Designing a minibinder against a DnaA N-terminal domain-containing protein

The starting design is a helical minibinder of 86 residues that lays its second and third helices against a DnaA N-terminal domain-containing protein from candidate phyla bacteria. All structures and binding effects here are computed predictions, not measurements.

Target sequence, possibly one domain of the protein: MNSEELWQAVLAQLQLSLSPASFTTWFKNTKISSLEKNTAIISVPNSFVKEWLEQKYTKTILKILHSLNEDIKEIRYEIKSVKKEEKSRETLLF

Starting design: GDEEEEEEEEEELEEKAKKLVKLIEELIKKIAKIDDPEYLDELAFFAKFFAKIKTSDMSLEEKIQMYEPLIAELEDALEEAEEKSD

Structure prediction before any mutation:
């Protein structure tokens, strides 16, 4: 199971237990950016999502990840500002 | 062009954001009144998180999107704290 498939499986399980608003807010635009031997590096869109996931969801995510891949023992987060380059798609007004 | 429509849409977003901010503030106050050390640490996190959203450069729409799940978490925390004090 590659990192993309792994993350989609995690998201599917989280979606079952979260409200639609919470799932969208915290997990939209997230992915696994790398799988090291024992660590999944999760890419998040900003510091707000990083802080929230660290505080509220790290244990839950790790439990799911470990059930899918026994080698994963910890999670780390990195911020990847994808939307920063697209906020001005064009110079036109709405 | 459409300045009147944009103005009305912005007013609706501003009003919604103010309503959500007020609700978050009230929830924080209610949880703080319970004065339970177990919930005060979590409350401190919520209060700091809320302040960061409020003072950020995010658009009103982006802020509202974060306020809504924050309210849901605060309501869950308040409900748990009230049940424990029963």
């Amino acid at each position: 199971m590659n990192s993309e498939e792994l993350w989609q499986a995690v998201l599917a399980q989280l979606q079952l237990s979260l409200s639609p608003a919470s799932f969208t807010t915290w997990f939209k635009n997230t992915k696994i950016s790398s799988l090291e031997k024992n660590t999944a590096i999760i890419s998040v869109p900003n510091s707000f999502v990083k802080e929230w996931l660290e505080q509220k969801y790290t244990k839950t995510i790790l439990k799911i990840l470990h059930s899918l891949n026994e080698d994963i023992k910890e999670i780390r987060y990195e911020i990847k500002s994808v939307k920063k380059e697209e906020k001005s798609r064009e110079t036109l007004l709405f | 062009g459409d300045e009147e429509e944009e103005e009305e849409e912005e007013e609706e977003l501003e009003e919604k954001a103010k309503k959500l901010v007020k609700l978050i503030e009230e929830l924080i106050k209610k949880i703080a009144k319970i004065d339970d050390p177990e919930y005060l640490d979590e409350l401190a996190f919520f209060a700091k998180f809320f302040a960061k959203i409020k003072t950020s450069d995010m658009s009103l729409e982006e802020k509202i999107q974060m306020y809504e799940p924050l309210i849901a978490e605060l309501e869950d925390a308040l409900e748990e704290a009230e049940e424990k004090s029963d």

Binder F49, on helix 2, sits among the target's aromatic W26, F48 and W52. Binder F45, F46, L70 and E73 also cover target W52, while binder K52, I53, S56, M58 and M66 surround target F48. On helix 3, binder Q65 and P69 meet target T25. Salt bridges join binder E42 and E73 to target K56, and binder K52 to target E51. Each variant is made from the template, meaning the best design so far.

1. This variant swaps F to Y at position 45 and Q to R at 65. F45 rests on target W52 and Q55, and Q65 makes a backbone hydrogen bond with target T25. The predicted effect on binding is unfavorable. No reliable pose emerges to explain why, and the template stays.

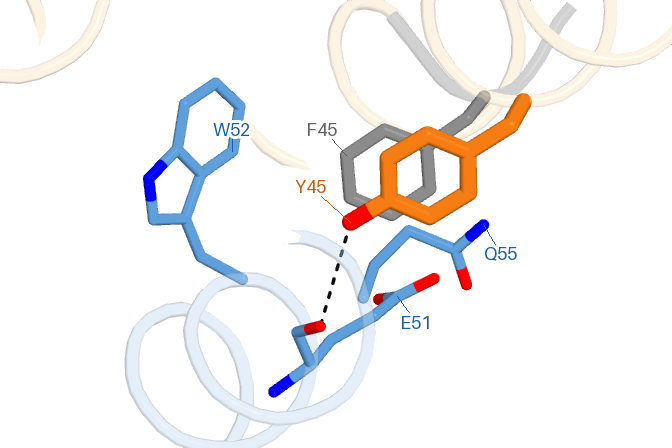
F to Y at binder position 45 near target E51, W52 and Q55, with the old side chain gray, the new one orange and target residues blue. In every panel, a dashed line is a polar contact in that particular model; some don't hold up in repeat predictions, and the text doesn't count them.

2. Consider I to V at position 53, against target F48, and Q to S at 65, bonded to target T25. The pair is predicted to improve binding, and both swaps enter the template. Both contacts survive, suggesting that the extra bulk is unnecessary, though this does not explain the gain.

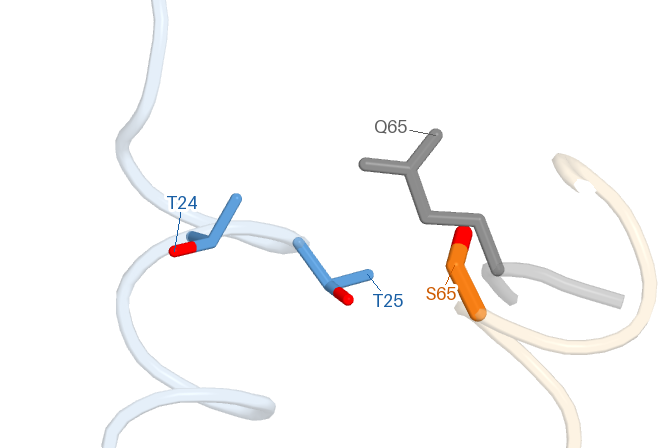
Q to S at binder position 65 beside target T24 and T25.

3. Here's what L to D at position 70 and E to G at 73 do, where both old residues touch target W52 and E73 pairs with target K56: they sharply lower predicted affinity. The pose is uncertain, but putting charge against tryptophan and removing a salt bridge are plausible costs. Neither is kept.

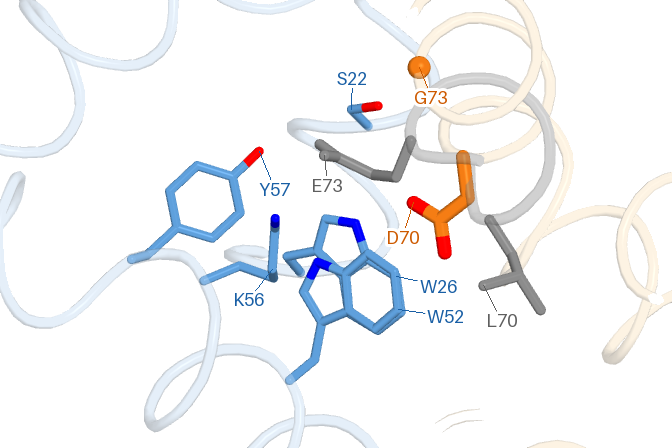
L to D at binder position 70 and E to G at 73, overlaid on the earlier pose near target W52 and K56.

4. Next come E to D at position 42, which pairs with target K56, and F to K at 45, which lies against target E51, W52 and Q55. This binder is predicted to bind far more weakly than the template and is dropped. There is no trustworthy pose, but lysine gives up an aromatic face, and the shorter aspartate may not reach its partner.

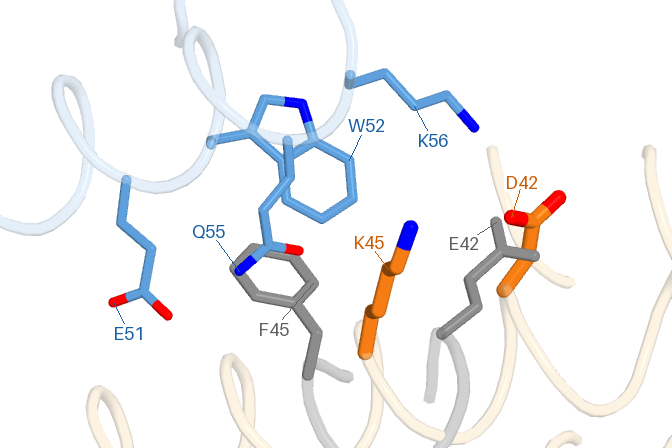
F to K at binder position 45 and E to D at 42 near target W52, Q55 and K56.

5. This variant swaps M to L at position 66, touching target W26 and F48, and P to V at 69, touching target T25 and W26. The computed call is unfavorable, so the template stands. V69 keeps proline's partners, but L66 loses target F48 and binder S65 loses its backbone hydrogen bond. Leucine may lack methionine's reach.

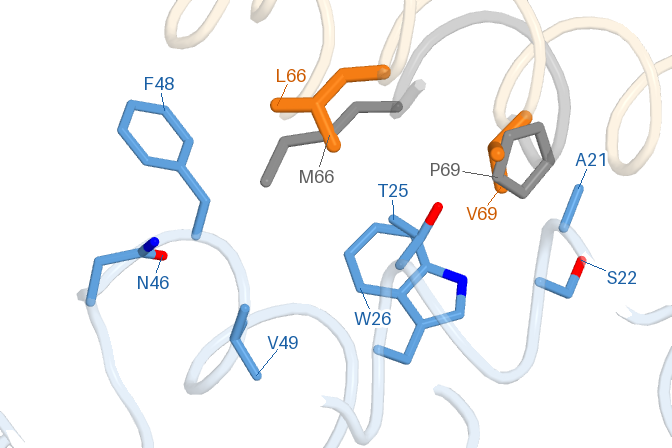
P to V at binder position 69 and M to L at 66 near target T25, W26 and F48.

6. Consider M to L at position 58, in the loop against target F48, and P to A at 69, over target T25 and W26. Modelled binding improves, and both carry forward. They keep their partners, but the pose shifts: binder S65 adds a hydrogen bond to target T25, binder M66 reaches that threonine, and binder F45 meets target K56. These gains may outweigh the loss of binder E73's salt bridge.

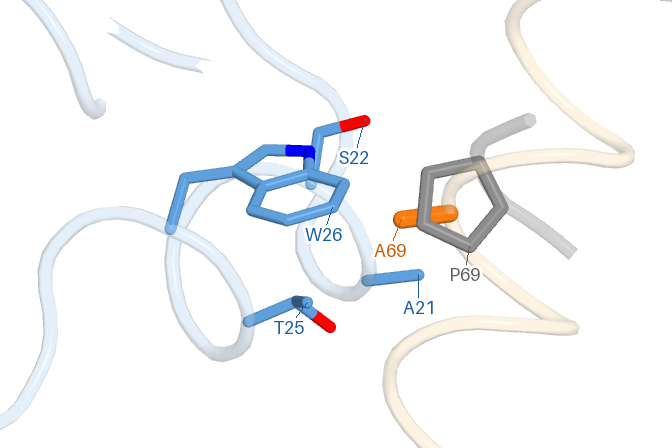
P to A at binder position 69 beside target T25 and W26.

7. Here's what V to F at position 53, on target F48, and S to Y at 65, hydrogen-bonded to target T25, do together: they greatly lower expected affinity and are discarded. F53 still meets target F48. Y65 lies against target T24 and T25 but keeps only the backbone hydrogen bond. The rings may fit poorly, despite new contacts elsewhere on helix 3.

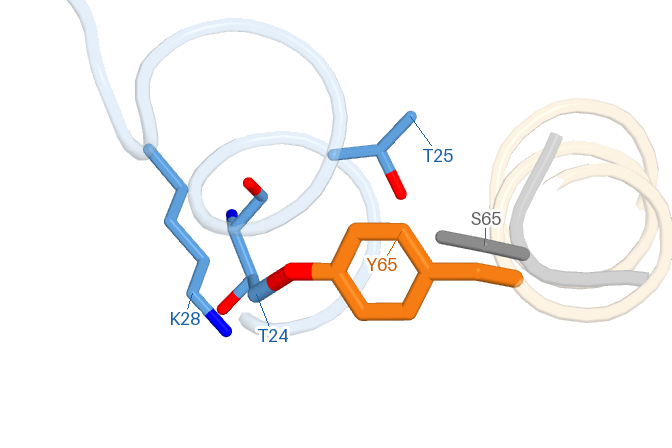
S to Y at binder position 65 near target T24, T25 and K28, with the old binder overlaid on the new pose.

8. Next are A to F at position 69, on target T25 and W26, and A to D at 72, which grazes target S19 and S22. Predicted binding is much weaker than the template's, and neither stays. F69 adds target A21 and S22, while D72 finds no lasting partner. The pose moves, restoring binder E73's salt bridge but breaking binder S65's hydrogen bonds, perhaps to accommodate the rigid ring.

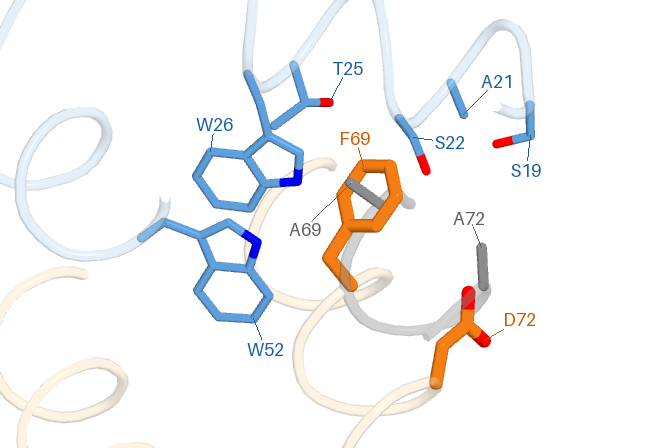
A to F at binder position 69 and A to D at 72 near target S19, S22, T25 and W26.

9. This variant swaps V to Y at position 53, against target F48, and A to V at 69, against target T25 and W26. The prediction is strongly unfavorable, leaving the template unchanged. Those contacts persist and V69 adds target A21 and S22, while binder F45 loses target E51. The contacts explain little, although a ring at 53 and valine at 69 each echo an earlier setback.

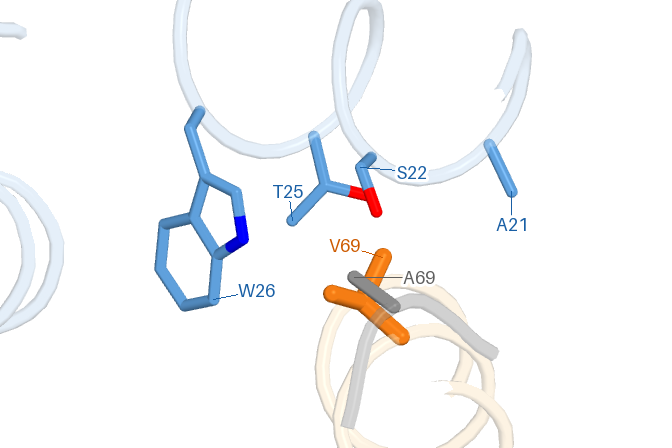
A to V at binder position 69 among target A21, S22, T25 and W26.

10. Consider F to L at position 49, nestled among target W26, F48, E51 and W52, and M to T at 66, spanning target T25, W26 and F48. Modelled binding worsens greatly, and both are dropped. L49 retains only target F48 and W52, and T66 only target T25. The smaller side chains probably leave the aromatic patch poorly covered.

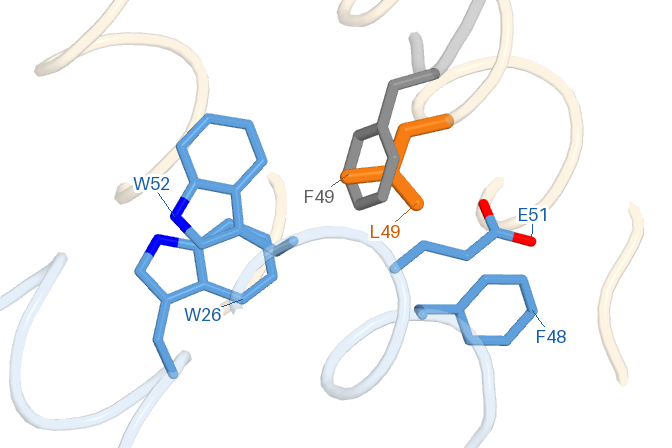
F to L at binder position 49 among target W26, F48, E51 and W52.

11. Here's what F to N at position 49, in that aromatic patch, and L to I at 58, on target F48, do: they steeply lower predicted affinity, so the template holds. The pose shifts, N49 merely brushes target F48, E51 and W52, and I58 hardly reaches target F48. A small polar amide is likely a poor substitute for the ring.

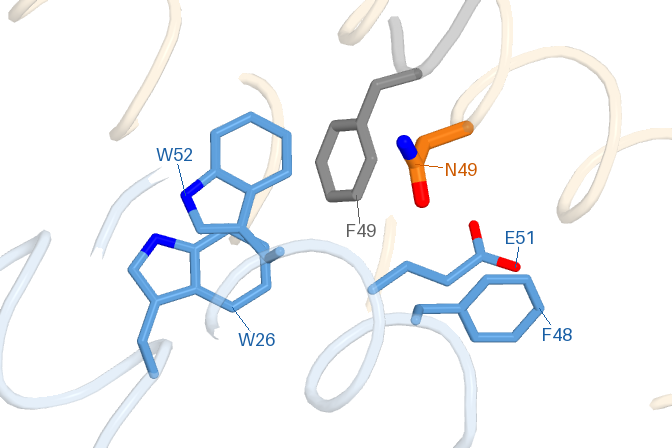
F to N at binder position 49 near target W26, F48, E51 and W52.

12. Next come F to Y at position 49, in the aromatic patch, S to T at 65, bonded to target T25, and E to M at 68, skimming target A21. This binder is expected to bind more weakly than the template and is set aside. Y49 keeps its partners and hydrogen-bonds to target F48's backbone, T65 trades a hydrogen bond for packing, and M68 stays peripheral. Burying tyrosine's hydroxyl may cost more than its bond repays.

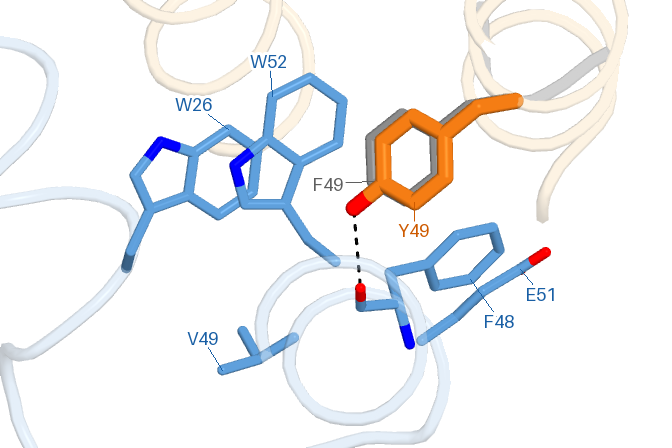
F to Y at binder position 49 beside target W26, F48 and W52.

13. This variant swaps F to W at position 49, M to Y at 66 and A to K at 69, all sites touching target W26. The computed verdict is unfavorable, and none is kept. Binder W49 hydrogen-bonds to target F48's backbone and Y66 to target N46, while K69 keeps alanine's partners. However, W49 misses target E51 and binder S65 loses its bonds, suggesting that the added bulk disturbs the fit.

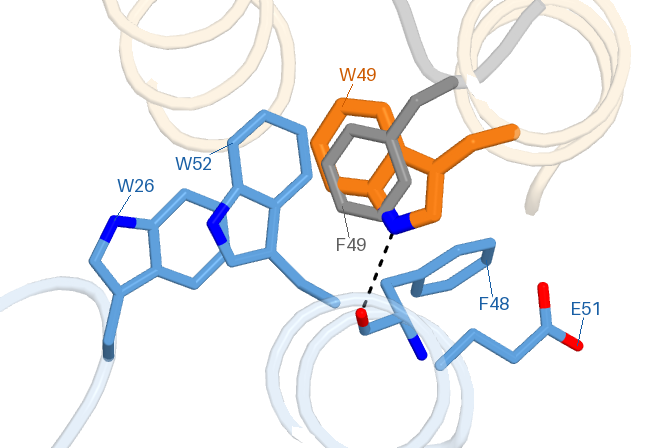
F to W at binder position 49 among target W26, F48, E51 and W52.

14. Consider A to K at position 72, grazing target S19 and S22, and E to D at 73, which touches target W52 and hydrogen-bonds to target Y57. Predicted binding is about the same, and the template remains. K72 settles against target S19, possibly offsetting D73's much looser contact.

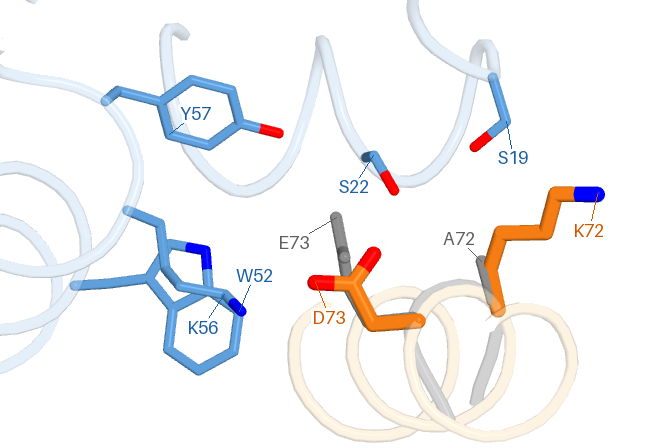
E to D at binder position 73 and A to K at 72 near target S19, W52, K56 and Y57.

15. Here's what S to P at position 65, bonded to target T25, and A to R at 69, on target T25 and W26, do: they raise predicted affinity and join the template. P65 replaces the hydrogen bonds with packing, and R69 extends to target A21 and S22. Target K56 leaves binder F45 and F46 and pairs again with binder E73. A flexible chain at 69 may follow this surface better than a ring, though either swap could be responsible.

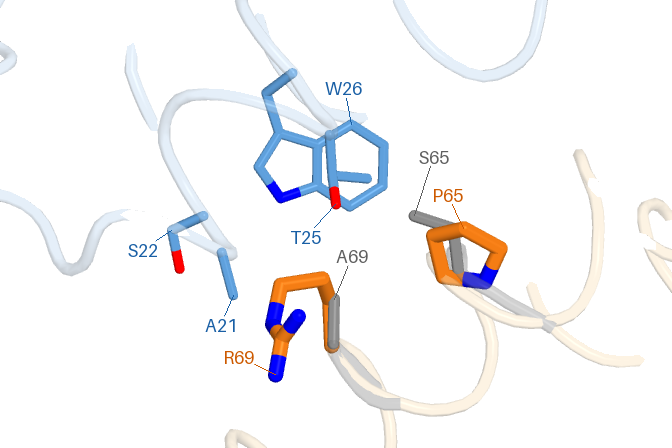
A to R at binder position 69 and S to P at 65 near target S22, T25 and W26, with the old binder overlaid on the new pose.

16. Next are E to I at position 10, E to N at 62 and R to Q at 69. E10, on helix 1, has no stable target partner, E62 lies near the like-charged target E86, and R69 covers target A21, S22, T25 and W26. This binder is predicted to bind more strongly than the template and replaces it. Q69 hydrogen-bonds to target S22 and W26 while still touching target T25, and neither I10 nor N62 makes lasting contact. Both the new bonds and relief of repulsion may contribute.

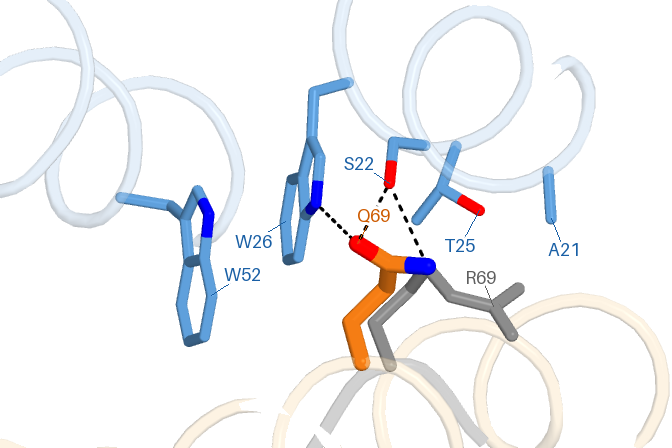
R to Q at binder position 69 beside target S22, T25 and W26.

This last variant is the overall best, with a confidently modelled interface and far better predicted binding than the start. It carries I10, V53, L58, N62, P65 and Q69.

Final design: GDEEEEEEEIEELEEKAKKLVKLIEELIKKIAKIDDPEYLDELAFFAKFFAKVKTSDLSLENKIPMYEQLIAELEDALEEAEEKSD

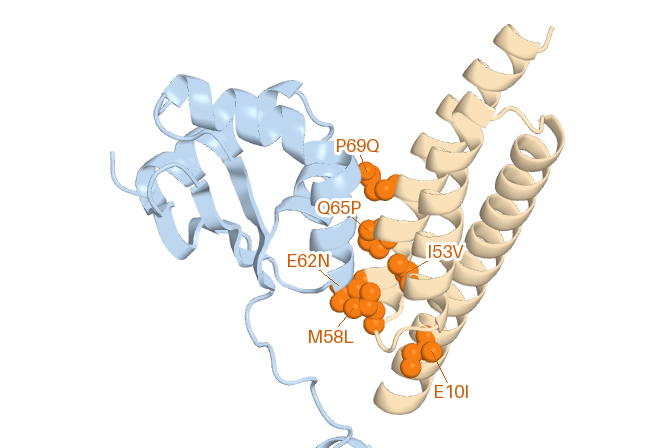
The whole final complex, with the target pale blue, the binder pale orange and side chains that differ from the start as orange spheres.

Because the swaps always come in groups, preferences at single positions are inferences. The predictions favor close hydrophobic cover of target W26, F48 and W52: phenylalanine at binder positions 45, 46 and 49, methionine at 66, leucine at 70, and aliphatic side chains such as V53 and L58. Around that core, they favor keeping binder E42 and E73 near target K56 and binder K52 near target E51. They also favor compact serine or proline at binder position 65, glutamine at 69 to hydrogen-bond with target S22 and W26, and a neutral residue at 62.

On the binder, they argue against shrinking or enlarging F49, replacing M66, placing aromatic rings at 53, 65 or 69 or valine at 69, and putting charge at 45 or 70. Added contacts alone do not ensure better predicted binding.